# Designing a minibinder for a bacterial AIG2-like protein

The target is a bacterial gamma-glutamylcyclotransferase AIG2-like domain-containing protein.

Target sequence: MPLLFSYGTLQQKAVQLANFGRELTGTADSLPGYVVGEITITDARVLRESGKAVHPILRFTGNMQQQVAGVVFELTEAELARADDYEVDDYQRVMATLTSGMRCWIYTAKQEQ

Starting binder sequence: SLSIAELIERFREIMIFLNRIKNSENISKEERERVREIEKETFSVFVNEMMKKGASQEELRKLLRIFALFVHIF

All structures and outcomes here are computed, so each verdict describes a predicted interface that no experiment has tested.

## The binder's C-terminal tail

What happens when F74H puts histidine at the tip of the binder's tail?

The result is a predicted gain. F74 lies against target L4, L10, A83, E87 and Y107. H74 keeps all of these but L4, hydrogen bonds to E87, and uses its backbone to bond with target S6, Y7 and G8. Binder L69 also picks up target R45. A smaller, polar ring probably lets the tail settle where it can form these bonds. This variant becomes the best design so far.

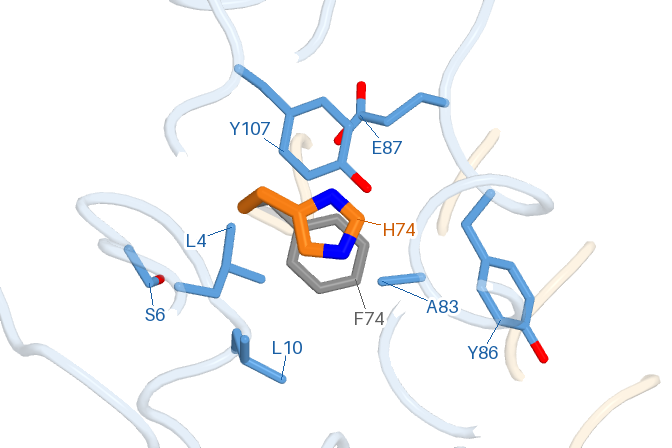
F74H, with the old side chain in gray, the new one in orange, and target residues including S6, L10, E87 and Y107 in blue. Throughout, dashed lines are the polar contacts of just the one model drawn; some don't hold up in repeat predictions, and the text doesn't count them.

How does the tail respond to H72S?

Predicted binding stays about level. Binder H72 hydrogen bonds to target Y7 and Y91 and rests against H55 and P56. Serine keeps H55, Y91 and a backbone bond to target T9, but loses Y7 and P56. Binder I73 gives up its backbone bonds to target T9 and L10, while binder R32 and R36 gain salt bridges to target E38. These changes may offset one another, and H72 stays.

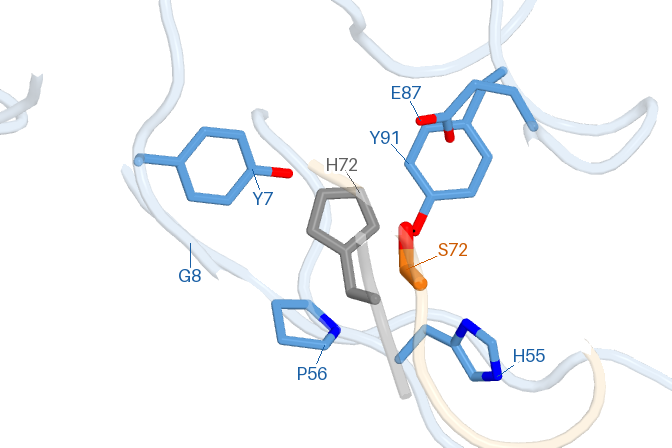
H72S among target Y7, G8, H55, P56, E87 and Y91.

## The helical face

What does F43W do in the binder's second helix?

It is predicted to diminish binding sharply. F43 covers A14, V15 and A18 on a target helix, whereas tryptophan reaches only V15 and A18. Binder K40 also loses its backbone bond to target Q12, and new contacts elsewhere do not compensate. The larger ring probably fits poorly over this patch of small nonpolar side chains, and F43 is kept.

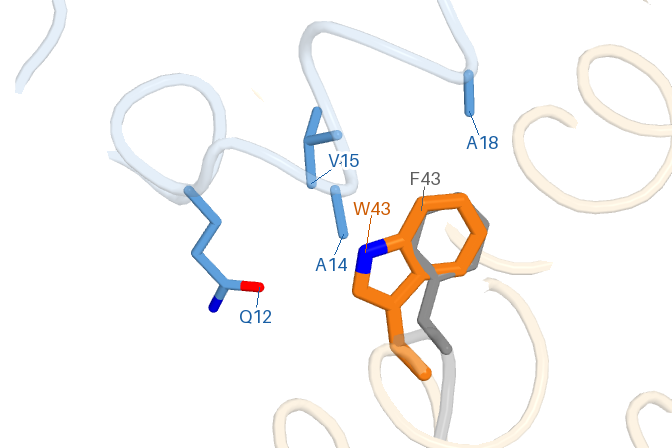
F43W beside target Q12, A14, V15 and A18.

In the third helix, does exchanging positive side chains through R65K matter?

The calculation sees little difference. Arginine and lysine both lean against target Y86, and no other contact changes. This suggests that arginine's guanidinium group is not essential here. The mutation is not carried forward.

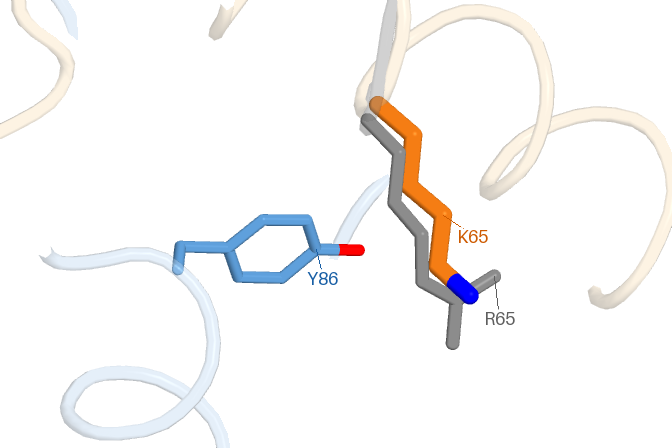
R65K next to target Y86.

What follows when S44G removes a side chain from the second helix?

There is no clear predicted gain or loss. In the best design so far, S44 only grazes target Q12 and A14, and glycine does the same. Binder N19 slips away from target S50 at no evident cost. The serine seems to contribute little, though it remains in the design.

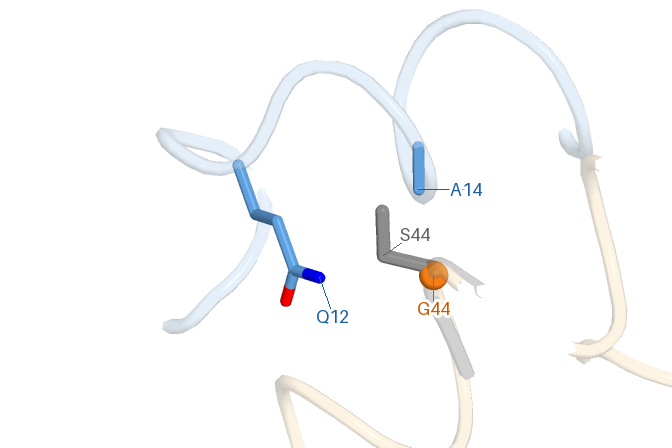
S44G near target Q12 and A14.

One turn along that helix, how does V47M fare?

It comes out about even in the calculation. Valine touches target A14, while the longer methionine also reaches L17 and A18. Binder S44 gains a hydrogen bond to target Q12, and binder L69 loses target R45. The cost of ordering a flexible side chain may cancel the wider coverage. V47 stays.

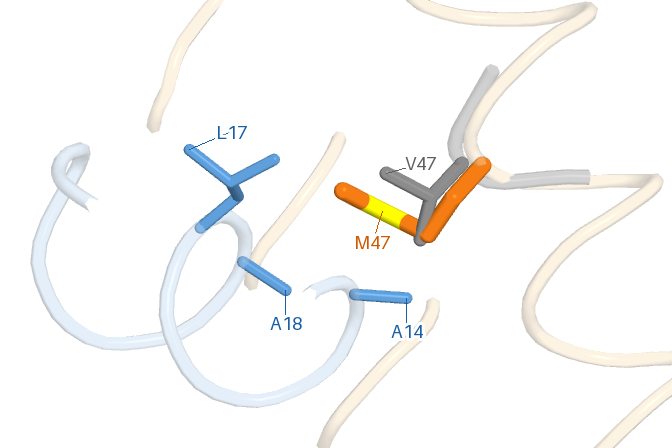
V47M with target A14, L17 and A18.

What is the effect of adding a charge to the first helix with I16R?

The prediction hardly moves. Isoleucine rests against target E49, and arginine turns that contact into a salt bridge, while binder M51 and L69 lose touch with target L17 and R45, respectively. Charged groups must shed water to pair, which may be why the bridge brings no net benefit. I16 is retained.

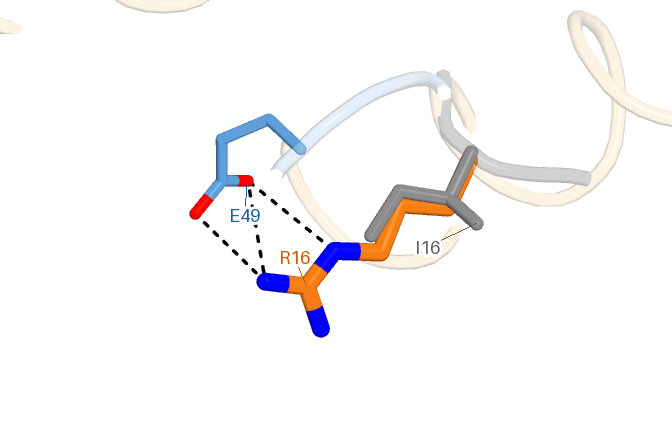
I16R beside target E49.

How does the calculation treat L60W, in the third helix?

It disfavors the mutation. Both side chains contact target A18, but with tryptophan, binder Q57 and R61 lose their hydrogen bonds to the backbone of target L17, A18 and N19. The bulky ring plausibly holds this part of the binder away from the target helix. New bonds from binder S44 and L69 do not make up the difference, so L60 stays.

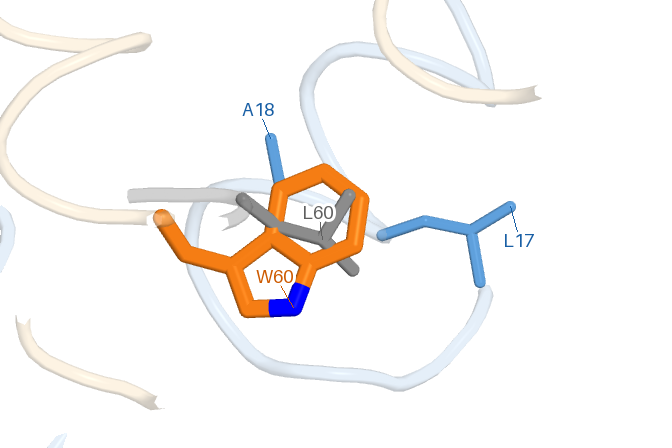
L60W alongside target L17 and A18.

## The tail and the third helix

What happens when H74Y places tyrosine at the binder's tip?

Predicted binding is essentially unchanged. Tyrosine loses histidine's bonds to target S6, Y7, G8 and E87, but hydrogen bonds to target N19 and adds contacts with target L4 and Y86. Since it matches histidine, which outperforms phenylalanine, the site may prefer a ring that carries a polar group. H74 remains.

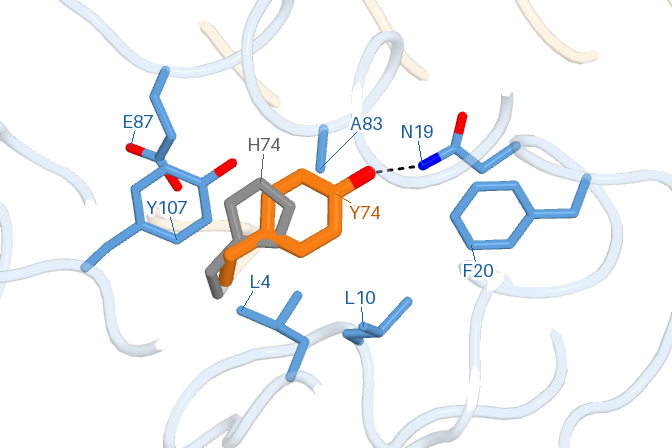
H74Y among target residues including L4, L10, N19, E87 and Y107.

Does a more polar ring in the third helix, F67H, alter the outcome?

The variant is roughly neutral in the calculation. F67 touches target V15, whereas histidine finds no lasting partner, and binder N19 loses target S50. The contact between F67 and target V15 therefore looks dispensable, but the mutation is not adopted.

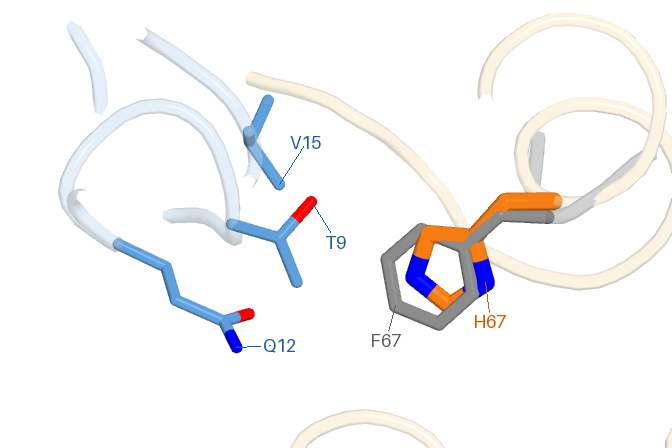
F67H near target T9, Q12 and V15.

What comes of F70D, which puts an acid near the end of that helix?

It is neither favored nor disfavored by the calculation. Phenylalanine lies across target E49 and S50, and aspartate replaces those contacts with a hydrogen bond to S50. This polar stretch of the target appears to accept either kind of partner. The design keeps F70.

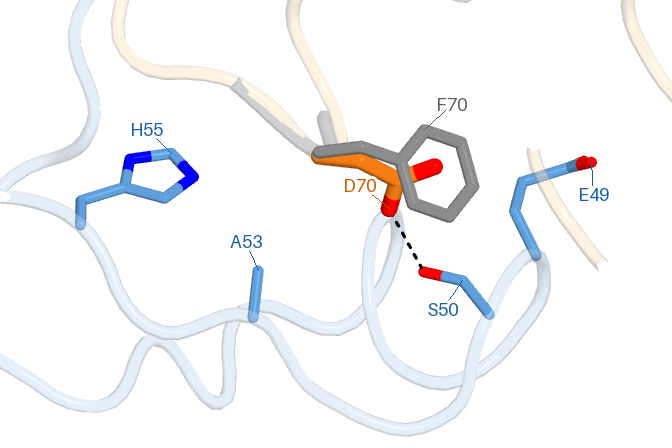
F70D with target E49, S50, A53 and H55.

And what of an acid at the neighboring binder position, L69E?

Modelled binding holds about steady. Leucine's contacts with target R45 and V46 disappear, and glutamate sits near the like charge of target E49. Its backbone gains a hydrogen bond to target H55, although binder H72 loses contact with that residue. The contacts do not readily explain why this is tolerated. L69 is kept.

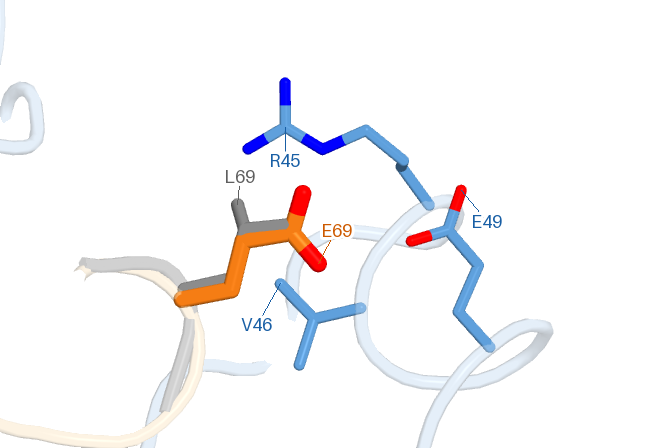
L69E beside target R45, V46 and E49.

How does the third helix cope with the shorter side chain of L64A?

The predicted result is much the same as before. Leucine spans target A18, N19 and Y86, while alanine reaches only A18. In the tail, binder I73 gains contacts with target L10 and V15, which may compensate. The best design so far retains L64.

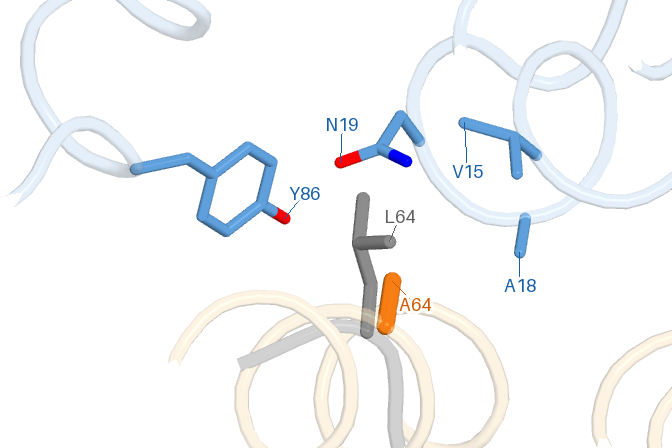
L64A among target V15, A18, N19 and Y86.

## Across the helices and tail

What does glutamine do in the second helix, as F43Q?

It brings a predicted loss. Of phenylalanine's partners, target A14, V15 and A18, glutamine holds only A14. Binder L64 and I73 pick up V15, but binder H72 loses its hydrogen bond to target Y91. Together with F43W, this suggests that the patch needs both nonpolar character and a matching shape, since neither replacement covers all of it. F43 stays.

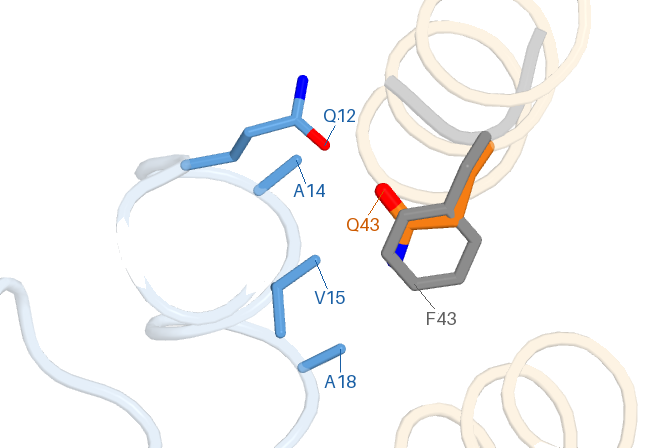
F43Q next to target Q12, A14, V15 and A18.

What happens when R12L takes a charge off the first helix?

The calculation registers no real change. R12 forms a salt bridge with target E49, and leucine has no persistent contact. Binder I16 gains target S50, while binder L69 trades target R45 for a backbone bond to target H55. As with I16R, pairing a charge with E49 seems to matter little. R12 remains.

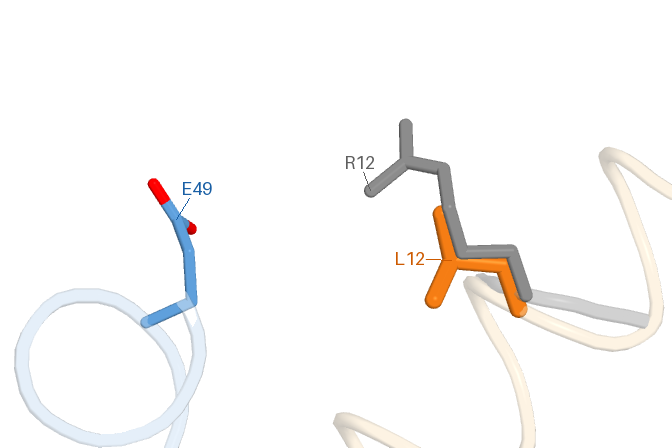
R12L near target E49.

How does a large ring in the third helix, R65W, compare?

It roughly ties with the best design so far in predicted binding. Tryptophan keeps arginine's contact with target Y86 and adds D85, and binder R36 forms a salt bridge to target E38. Arginine, lysine and tryptophan all perform alike, so this position appears permissive. The mutation is set aside.

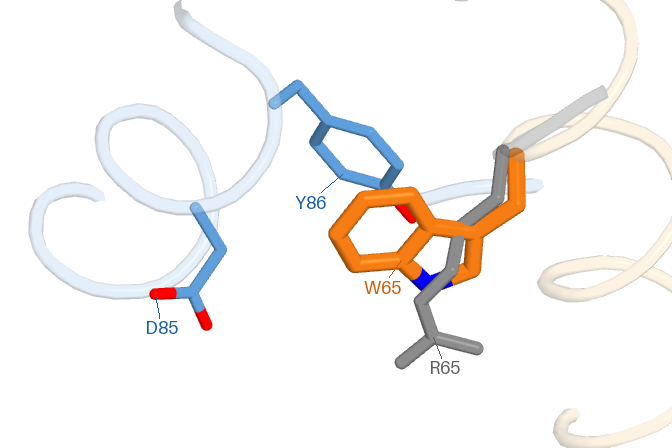
R65W beside target D85 and Y86.

What does the smaller, polar side chain of I16T do in the first helix?

It leaves the prediction about where it was. The contact shifts from target E49 to S50, and nothing else changes. With nonpolar, charged and small polar residues giving similar results, binder position 16 seems to exert little control. I16 stays.

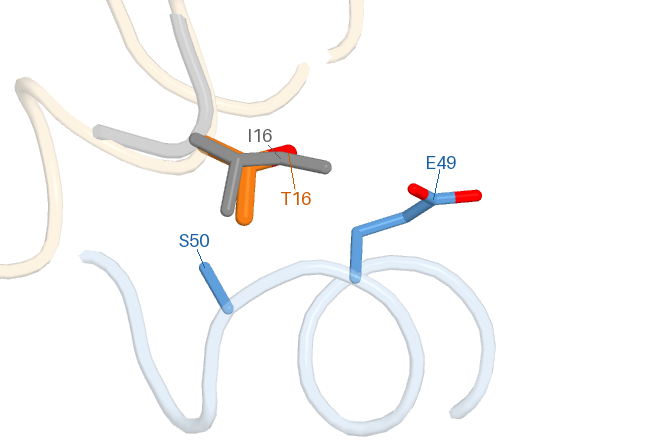
I16T with target E49 and S50.

What happens when H72G removes a side chain from the tail?

The mutation is predicted to boost binding. Glycine gives up histidine's contacts with target Y7, H55, P56 and Y91, keeping only a backbone bond to T9. Binder I73 loses its backbone bonds to target T9 and L10, as does binder H74 to target Y7. Meanwhile, binder R36 pairs with target E38, and binder S44 and L69 hydrogen bond to target Q12 and H55, respectively.

Each of those new contacts also appears in variants that bring no benefit, so none explains the result alone. Small size is not enough either, given the neutral H72S. One plausible reading is that glycine's backbone freedom lets the tail settle more comfortably. The mutation is carried forward.

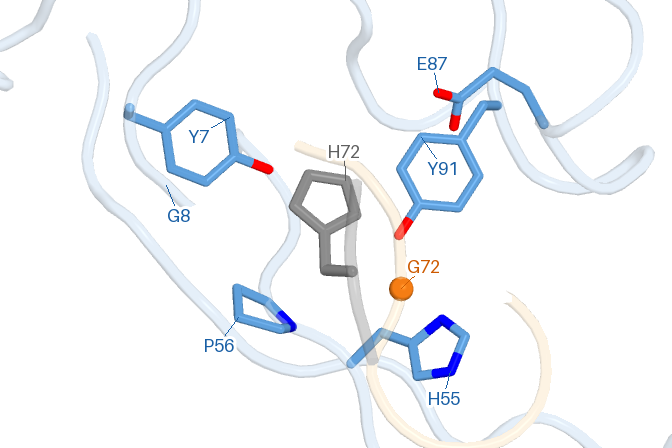
H72G among target Y7, G8, H55, P56, E87 and Y91.

## The whole interface

The best design overall combines F74H and H72G. It shows a large predicted gain over the start, and its interface is modelled with confidence.

Final binder sequence: SLSIAELIERFREIMIFLNRIKNSENISKEERERVREIEKETFSVFVNEMMKKGASQEELRKLLRIFALFVGIH

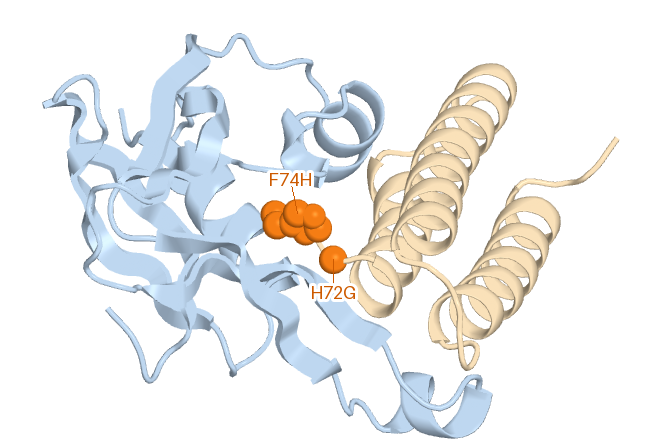
The final complex, with the target in pale blue, the binder in pale orange, and the changes from H72G and F74H as orange spheres.

What does this target want from a binder? The predictions favor a flexible tail, with glycine at binder position 72 and a polar ring at 74. In the final model, H74 makes backbone hydrogen bonds with target S6, G8, T9 and L10. Its earlier bond to target E87 is gone, which suggests that seating the tail's backbone matters more than that particular pairing. Tyrosine does about as well at position 74, though it is tested only alongside H72.

On the helices, the predictions favor a close nonpolar fit over target A14, V15 and A18, with phenylalanine at binder position 43 and leucine at 60. Nearby, binder Q57 and R61 offer hydrogen bonds to the target backbone that are probably worth preserving. The replacements to avoid are tryptophan at 43 or 60 and glutamine at 43.

Binder positions 12, 16, 44, 47, 64, 65, 67, 69 and 70 tolerate the single mutations tried, and a salt bridge to target E49 brings no clear advantage. Overall, the predictions favor keeping the fit around binder F43 and L60 while giving the tail freedom to lie along the target's backbone.